Student: The target is UPF0311 protein KDC57_01875, from Bacteroidota.
Target sequence: MTVPESPGLEFTCALKVDLQAAYVVGSTPHGLRRIIPITGGTVEGPSIRGVILPGGADWQIIRPDGVAELEAHYQFKTNDGVIIYIKNTGLRVASPEVAERIGRGEHVPPEDYYFRATPKFEAPPGDYAWMNDAIFICTAIKNPDHVLVHVWKVL
Starting binder sequence: MTEEEIKQLESILQARLYGEKAEYEYAESYLRSKLRKARKAYKKSKDPEEKAALRKLMIRIRRGIRNARRLKRQVEREIRKLEALMRKR

Co-folded model of the target and the binder:
């Protein structure tokens, strides 16, 4: 085989990421800064289950063209007590009208925008160490008070 | 179908089922929050018409909670069935 195949994807977990209303910094030299606290949620998957802990946030920039650049840092605790860190960076791309509706807190059908990211996990040695050793991508659905994130391992 | 294609379809179905489970859990939690709010309003109200309306609302909310739990249990059963099949191979 001399032609490379596209990599496969394997479902890892669904994250339900509970959000608080944004702290809006406003326009800065880097763009429109918003800080969206993460207050809790769940992690559900065949090999990992847990609860999302408060204390994280998305340090989001809205670009002048309306694209949201996400940078979320947060943590979850597995059902058996292990703490795992997530850094998730990505993009939400939408028409100006759709972006405005999302910004107002309206539900928008997920097919009306592009929301993709690349989560990185840090797990301690043990049953979840496999999370340190793979590249992950995700799709996301923005709801008014949470984001539903499907995490896929790149094979 | 190849083994690899079967595994990919199983993974896609897992993703859908776990996503549905999360949304039914959200729906249940949201409705419980609304029920607590309605209960508080009912206890505070001195207006018989308002109390009657709140009682009807609480009945509808309780019905919604039961439905969300039933749907979640359905999805959990499907997850167990799928994962049992995946282990068999």
């Amino acid at each position: 085989m001399t032609v490379p195949e596209s990599p496969g994807l394997e479902f890892t977990c669904a994250l339900k990421v509970d959000l608080q209303a944004a702290y809006v910094v406003g326009s800065t030299p880097h763009g429109l800064r918003r800080i969206i606290p993460i207050t809790g949620g769940t992690v559900e998957g065949p090999s990992i289950r847990g609860v999302i802990l408060p204390g994280g946030a998305d340090w989001q920039i809205i670009r002048p063209d309306g694209v949201a650049e996400l940078e979320a840092h947060y943590q979850f605790k597995t059902n058996d007590g292990v703490i795992i860190y997530i850094k998730n960076t990505g993009l939400r791309v939408a028409s100006p009208e759709v972006a405005e509706r999302i910004g107002r807190g309206e539900h928008v059908p997920p097919e009306d925008y592009y929301f993709r990211a690349t989560p990185k996990f840090e797990a301690p040695p043990g049953d979840y160490a496999w999370m340190n050793d793979a590249i992950f991508i995700c799709t996301a659905i923005k709801n008014p008070d949470h984001v539903l994130v499907h995490v896929w391992k790149v094979l | 179908m190849t083994e690899e294609e079967i595994k990919q379809l199983e993974s896609i179905l897992q993703a859908r089922l776990y996503g549905e489970k999360a949304e039914y859990e959200y729906a249940e939690s949201y409705l419980r929050s609304k029920l607590r709010k309605a209960r508080k309003a009912y206890k505070k109200s001195k207006d018989p018409e308002e109390k009657a309306a709140l009682r009807k609302l609480m009945i509808r909310i309780r019905r919604g909670i039961r439905n969300a739990r039933r749907l979640k249990r359905q999805v959990e059963r499907e997850i167990r069935k799928l994962e049992a099949l995946m282990r068999k191979r």

Tutor: Every structure and binding effect discussed here is computed by structure-based prediction, not measured.

Student: Trial 1 makes two edits in the binder's first helix, I12L and A15I. Ile12 packs against the target's Trp152. Ala15 lies against the target's Phe11 and Trp152, and its backbone hydrogen-bonds to His150. What happens?

Tutor: The predicted effect is strongly negative, so the starting design remains the baseline. The model finds no dependable placement for the variant, so its new contacts can't be read. Ile15 is much larger than Ala15, and crowding against the two target aromatics is a possible reason.

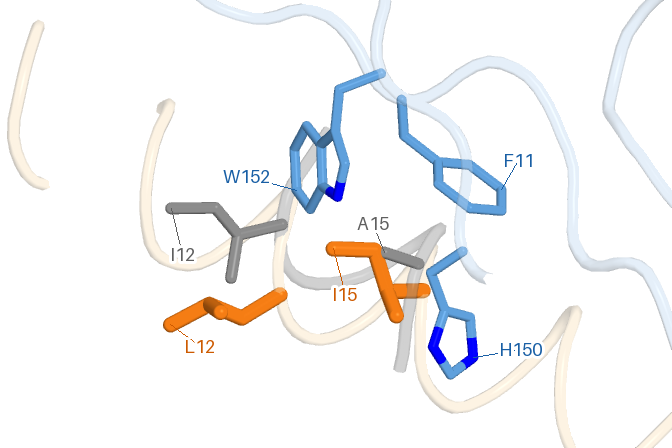
Close-up of I12L and A15I, with the old side chains in gray, the new ones in orange, and the target's Phe11, His150 and Trp152 in blue. In every panel, a dashed line is a polar contact in that particular model; a bond that most other predictions lack is treated as absent in the text.

Student: Trial 2 edits the same helix with Q8I and Y18E. What do the old residues do?

Tutor: Gln8 uses its side chain to hydrogen-bond to the backbone of the target's Leu9. Tyr18 packs on the target's Phe11, Glu44, Gly45 and Pro46, and hydrogen-bonds to Arg49. With both replaced, the predicted effect is strongly negative and the baseline stands. Again no reliable pose emerges. Glu18 would lack the aromatic ring and bring negative charge near the target's Glu44, which probably hurts, though Q8I may share the blame.

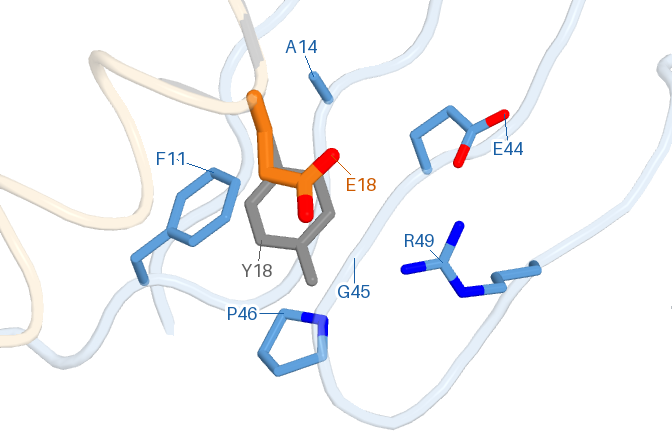
Close-up of Y18E, laid onto the earlier design's pose, with the target's Phe11, Ala14, Glu44, Gly45, Pro46 and Arg49.

Student: Trial 3 combines Q14M, A15P and Y18R. Gln14 packs on the target's Phe11 and Pro46, while Ala15 and Tyr18 have the contacts already described. Does this trio fare differently?

Tutor: No, the predicted effect is strongly negative here too, and nothing is carried forward. The variant's position on the target is too uncertain to describe. Proline tends to disrupt a helix, so Pro15 is a likely contributor, but the three edits can't be separated.

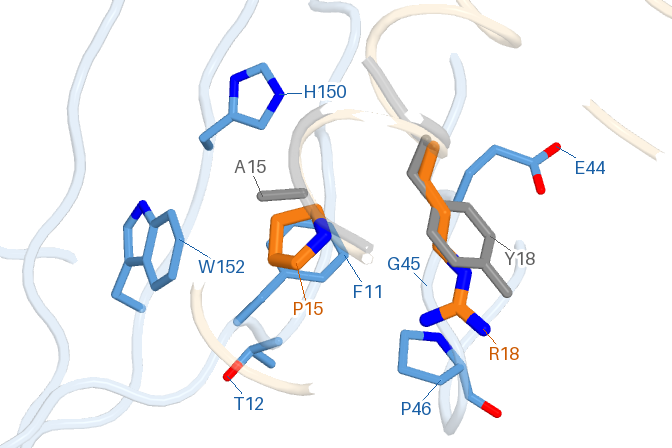
Close-up of A15P and Y18R, laid onto the earlier design's pose, with the target's Phe11, Thr12, Glu44, Gly45, Pro46, His150 and Trp152.

Student: Trial 4 is S11M, Q14I and A15L. What does Ser11 contribute in the baseline?

Tutor: Its side chain hydrogen-bonds to the backbone of the target's Phe11. Gln14 and Ala15 still make the contacts we have covered. The predicted effect of the three edits is strongly negative, leaving the baseline unchanged, and the new side chains have no trustworthy contacts to report. One plausible reason is that Met11 can't replace the serine's hydrogen bond.

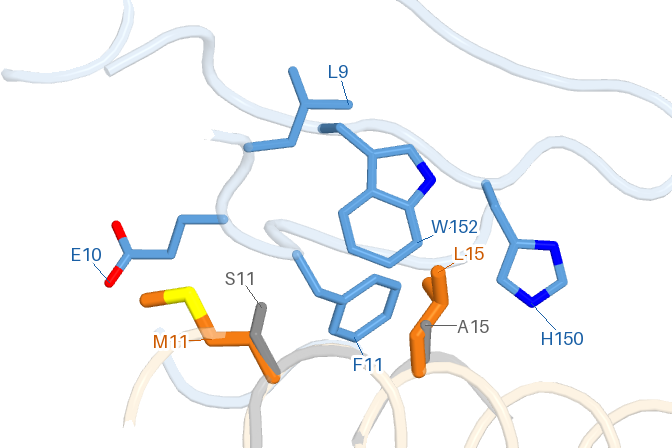
Close-up of S11M and A15L, laid onto the earlier design's pose, with the target's Leu9, Glu10, Phe11, His150 and Trp152.

Student: Trial 5 moves further along helix 1, with E23R and Y26S. Glu23 hydrogen-bonds to the target's Asn143 and His146 and packs on Leu148. Tyr26 packs on Lys16, Asp145 and His146, and hydrogen-bonds to Asp145. That looks like a lot to give up.

Tutor: Yet the predicted effect is neutral. The baseline is kept, without either edit. Arg23 has only a marginal contact with the target's Leu148, and Ser26 hydrogen-bonds to His146. Perhaps the contacts lost here matter little to the predicted binding, though one edit could also be offsetting the other.

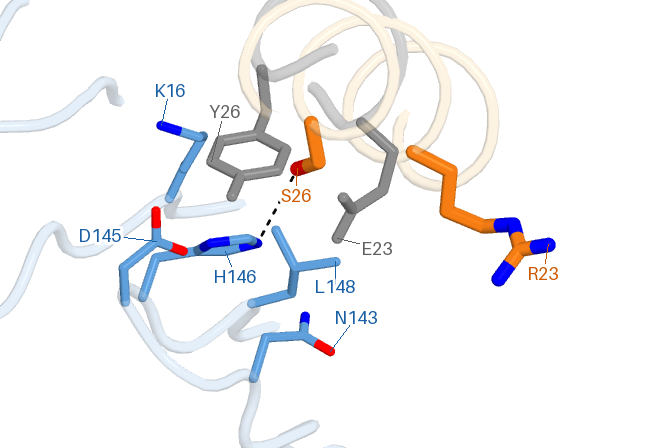
Close-up of E23R and Y26S, with the target's Lys16, Asn143, Asp145, His146 and Leu148.

Student: Trial 6 returns to two familiar positions with A15K and Y18E. Ala15 sits by the target's Phe11 and Trp152, and Tyr18 covers Phe11 and the stretch from Glu44 to Pro46. How does this pair do?

Tutor: The predicted effect is strongly negative, and the baseline holds. No settled pose is available for comparing contacts. Lys15 would put a long, charged side chain where a small one meets two aromatics, a probable mismatch. Y18E is present as well, so neither edit can be blamed alone.

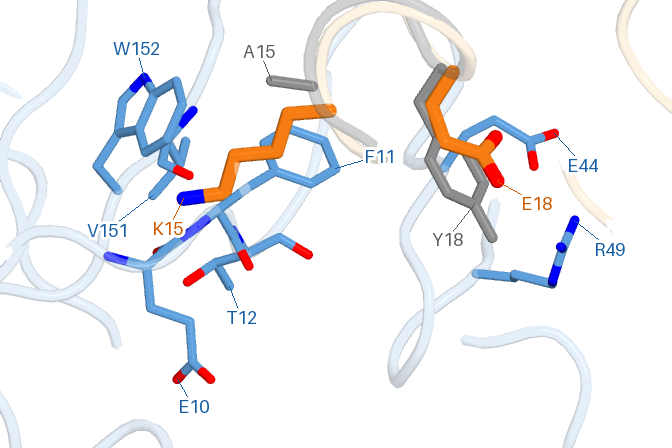
Close-up of A15K and Y18E, laid onto the earlier design's pose, with the target's Glu10, Phe11, Thr12, Glu44, Arg49, Val151 and Trp152.

Student: Trial 7 is I12M with A15F. Ile12 touches the target's Trp152, and Ala15 neighbors both Trp152 and Phe11. Could another aromatic ring help there?

Tutor: Not in this combination: the predicted effect is strongly negative, and both edits are dropped. The modelled placement is unreliable, so any new stacking would be guesswork. Phe15 is far bulkier than Ala15, and lack of room is again a reasonable inference.

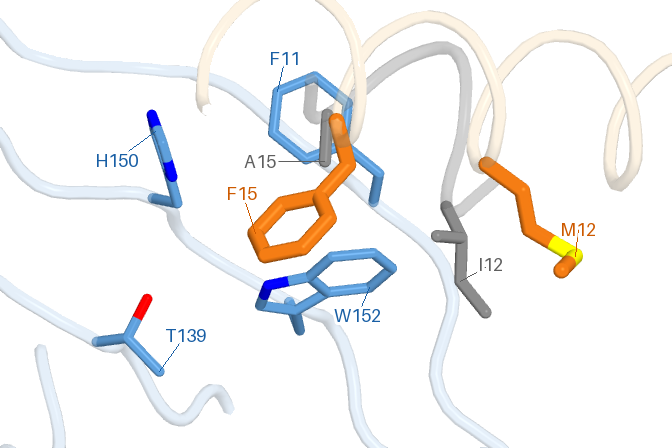
Close-up of I12M and A15F, with the target's Phe11, Thr139, His150 and Trp152.

Student: Trial 8 pairs I12Q with E25I. Ile12 packs on the target's Trp152, while Glu25 sits close to Glu44, a residue of like charge. What does the prediction say?

Tutor: The predicted effect is positive, so Gln12 and Ile25 join the baseline. Gln12 still packs on Trp152, and Ile25 now packs on the target's Thr42 and Glu44. Elsewhere, Tyr18 loses its hydrogen bond to Arg49. Relief of the repulsion between Glu25 and Glu44 may help, but the trial doesn't show which edit earns the gain.

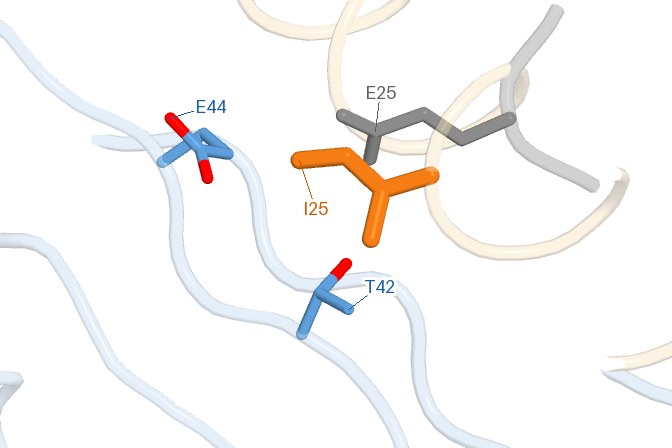
Close-up of E25I, with the target's Thr42 and Glu44.

Student: Trial 9 adds A15S and A22I to that baseline. Ala15 has its packing and backbone hydrogen bond, and Ala22 packs only on the target's Glu44. Do these edits help?

Tutor: They do: the predicted effect is positive, and Ser15 and Ile22 are carried forward. Ser15 keeps the packing on Phe11 and Trp152 and a hydrogen bond to His150. Ile22 reaches the target's Ala14, Leu15, Lys16 and Glu44. Some contacts made by Gln12 and Glu23 disappear. The broader hydrophobic surface of Ile22 is a likely benefit, though A15S may contribute too.

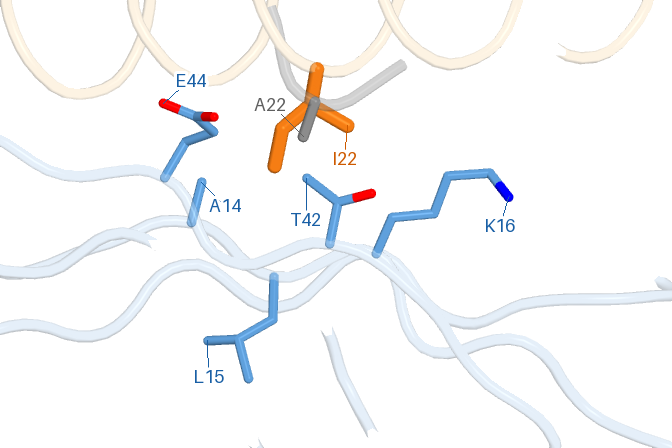
Close-up of A22I, with the target's Ala14, Leu15, Lys16, Thr42 and Glu44.

Student: Trial 10 consists of L9A, I25E and K56Q. Leu9 and Lys56, the latter in helix 2, have no steady target contact. Ile25 packs on the target's Glu44. So does restoring Glu25 undo the earlier gain?

Tutor: Not measurably within these predictions: the effect is neutral, and the baseline keeps Leu9, Ile25 and Lys56. Glu25 is again close to the like-charged Glu44, while Ala9 and Gln56 remain without steady contacts. Tyr26 regains its hydrogen bond to Asp145, which might compensate. The benefit of Ile25 is therefore unproven.

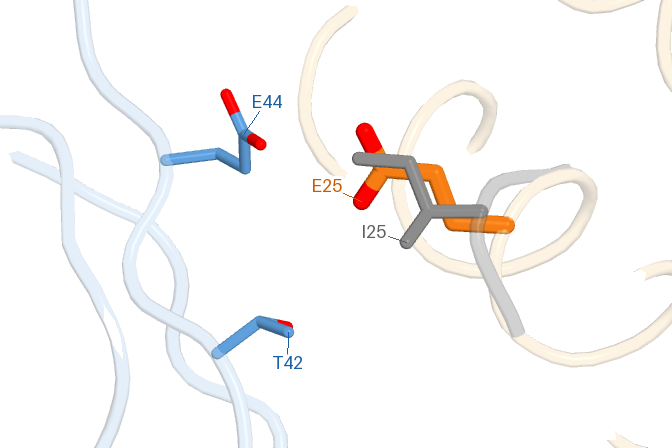
Close-up of I25E, with the target's Thr42 and Glu44.

Student: Trial 11 makes K21F, I25V and E83D. Lys21 packs on the target's Glu44 and forms a salt bridge with it. Ile25 packs on the same glutamate, and Glu83 in helix 2 only grazes Pro46. What follows?

Tutor: A strongly negative predicted effect, so the baseline doesn't move. Phe21 still packs on Glu44 but can't form the salt bridge, Val25 has no steady target contact, and Asp83 makes the same slight contact as before. Losing the charge pairing at position 21 is the clearest likely cost, although the edits come as a set.

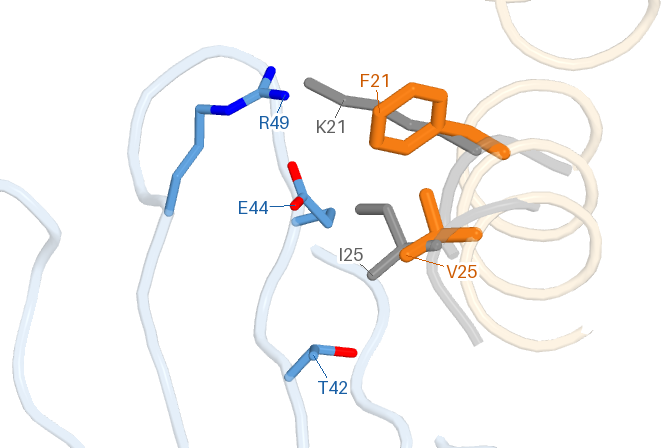
Close-up of K21F and I25V, with the target's Thr42, Glu44 and Arg49.

Student: Trial 12 is Q14L plus I25L. In the current baseline, Gln14 packs on the target's Phe11 and Ile25 on its Glu44. Is leucine a good trade at both?

Tutor: The predicted effect is negative, and both edits are left out. Leu14 packs on Phe11 and also Pro46, and Leu25 still packs on Glu44. These contacts don't explain the loss; more packing doesn't guarantee a better prediction.

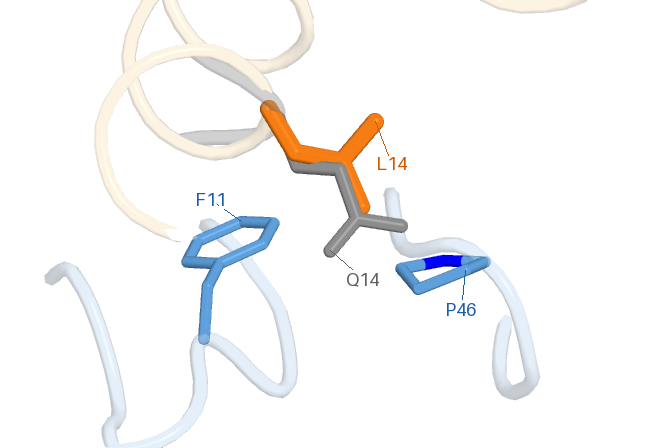
Close-up of Q14L, with the target's Phe11 and Pro46.

Student: Trial 13 tries Q14M together with G19L. Gln14 packs on the target's Phe11, and Gly19 makes only slight contact with Ala14 and His150. Does filling in the glycine pay off?

Tutor: The predicted effect is strongly negative, so Gln14 and Gly19 stay. Met14 retains the contact with Phe11, and Leu19 packs on the target's Leu148 and His150. Since contacts are gained, they don't account for the result. The added bulk at position 19 may cost more than it returns, but Q14M can't be excluded.

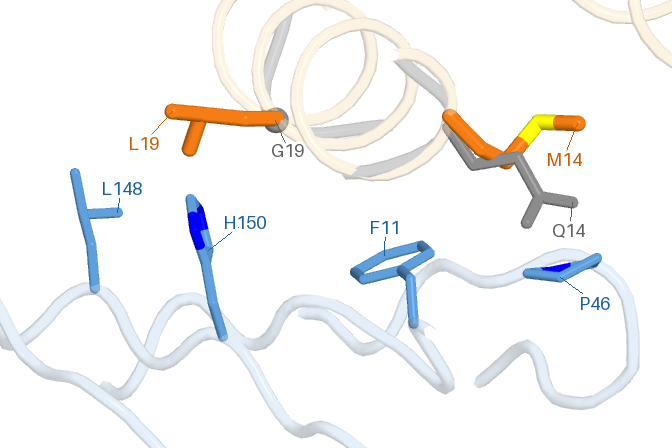
Close-up of Q14M and G19L, with the target's Phe11, Pro46, Leu148 and His150.

Student: Trial 14 has S15D, Y18H and K21R. Ser15 packs on the target's Phe11 and Trp152 and hydrogen-bonds to His150. Tyr18 packs from Phe11 to Pro46, and Lys21 holds its salt bridge with Glu44. These swaps look milder.

Tutor: Even so, the predicted effect is strongly negative, and the baseline is retained. The model gives no dependable pose. Asp15 would place a charge beside two aromatic residues, a likely problem, but His18 and Arg21 could also contribute.

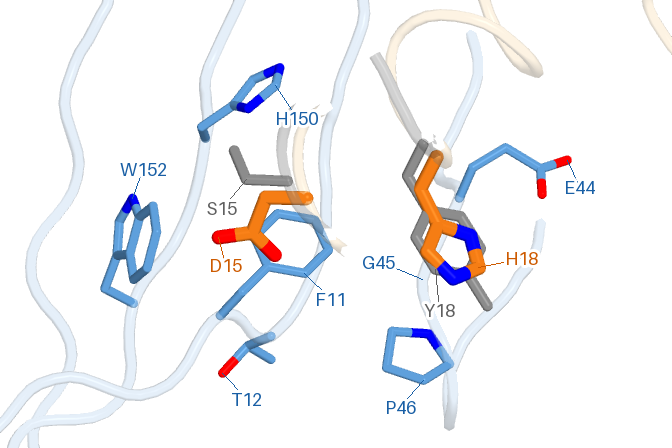
Close-up of S15D and Y18H, laid onto the earlier design's pose, with the target's Phe11, Thr12, Glu44, Gly45, Pro46, His150 and Trp152.

Student: Trial 15 brings Y26S back, now with D47S and K88A. Tyr26 packs on the target's Lys16 in this baseline. Asp47, in a loop, and Lys88, in helix 2, have no steady target contact. Is the result still neutral?

Tutor: This time the predicted effect is positive, and Ser26, Ser47 and Ala88 enter the baseline. Ser26 still packs on Lys16, and the other two remain away from the target. The contacts don't explain the gain, and it can't be assigned to any one edit.

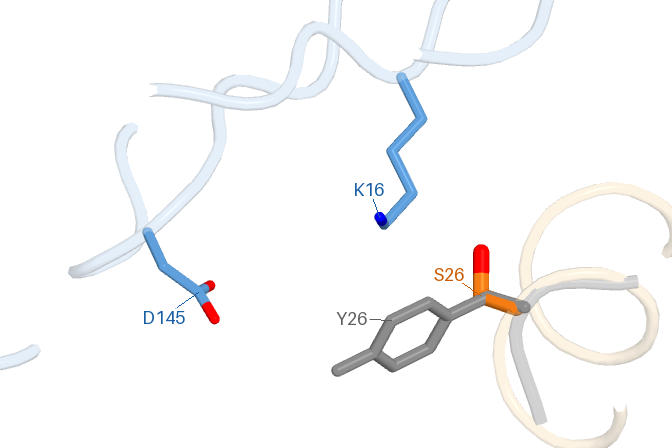
Close-up of Y26S, with the target's Lys16 and Asp145.

Student: Trial 16 edits neighbors in helix 1, K21M and I22L. Lys21 has the Glu44 salt bridge, and Ile22 packs on the target's Ala14, Leu15, Lys16 and Glu44. How does this compare?

Tutor: The predicted effect is negative, and Lys21 and Ile22 are kept. Met21 packs on Glu44 without the salt bridge. Leu22 touches Ala14, Leu15, Thr42 and Glu44, but no longer Lys16. The missing charge pair is a likely factor, with the leucine's share unknown.

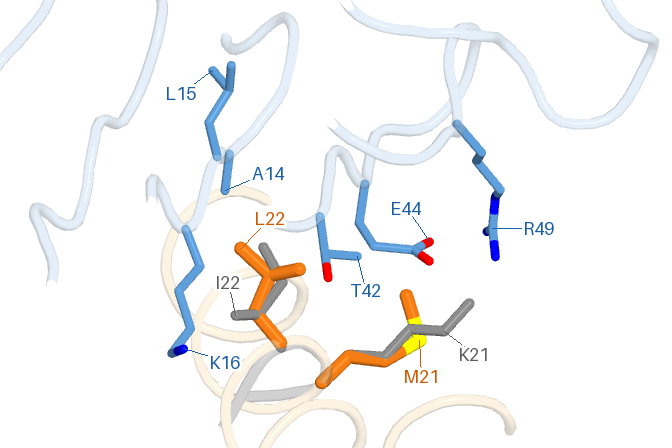
Close-up of K21M and I22L, with the target's Ala14, Leu15, Lys16, Thr42, Glu44 and Arg49.

Student: Trial 17 is I22K and I25R. Ile22 has that same four-residue patch, and Ile25 packs on the target's Thr42 and Glu44. Might positive charges suit Glu44?

Tutor: The predicted effect is strongly negative, so both isoleucines stay. No trustworthy pose shows where the new side chains go. Lys22 would set a positive charge near the target's Lys16, a plausible source of repulsion, though Arg25 may matter as well.

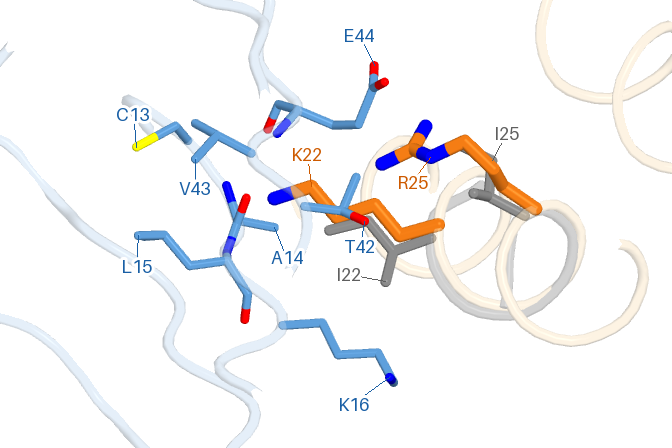
Close-up of I22K and I25R, laid onto the earlier design's pose, with the target's Cys13, Ala14, Leu15, Lys16, Thr42, Val43 and Glu44.

Student: Which design comes out best overall?

Tutor: The baseline set in trial 15. It carries I12Q, A15S, A22I, E25I, Y26S, D47S and K88A, and its predicted effect relative to the start is strongly positive.
Final binder sequence: MTEEEIKQLESQLQSRLYGEKIEYISAESYLRSKLRKARKAYKKSKSPEEKAALRKLMIRIRRGIRNARRLKRQVEREIRKLEALMRAR

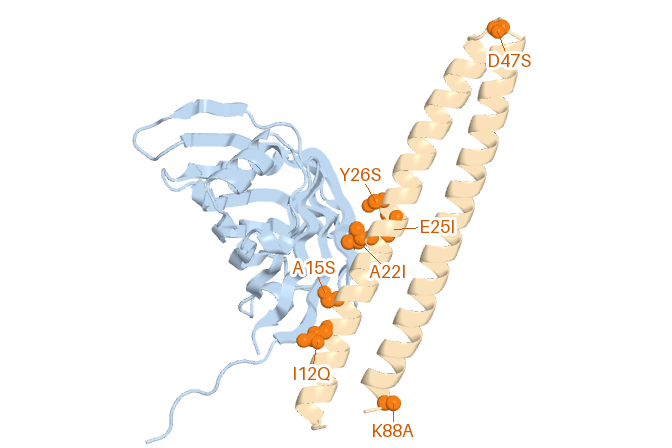
The whole final complex, with the target in pale blue, the binder in pale orange, and side chains that differ from the start as orange spheres.

Student: What does this target want from a binder?

Tutor: The predictions favor one helix carrying nearly all the contact. At position 15 they favor a small residue, Ala or Ser, beside the target's Phe11 and Trp152; every trial with a bulky or charged residue or proline there does badly. They favor Tyr at 18, where Glu, Arg and His all appear in failed sets, and Lys at 21, to pair with the target's Glu44. Ser11, with its hydrogen bond to Phe11's backbone, and Gln14 are also best left alone, as is Gly19. Position 22 favors Ile, against Ala14, Leu15 and Lys16.

Student: And where is the evidence weaker?

Tutor: At 25, Ile is in the best design, but Glu does about as well in one trial, while Val, Leu and Arg appear only in losing sets. Gln12 and Ser26 each arrive in a winning set without being isolated. In fact, no edit was tested alone, so all these preferences are provisional. What the predictions favor avoiding is bulk or charge at 15, loss of the aromatic ring at 18, loss of the salt bridge at 21, and positive charge at 22.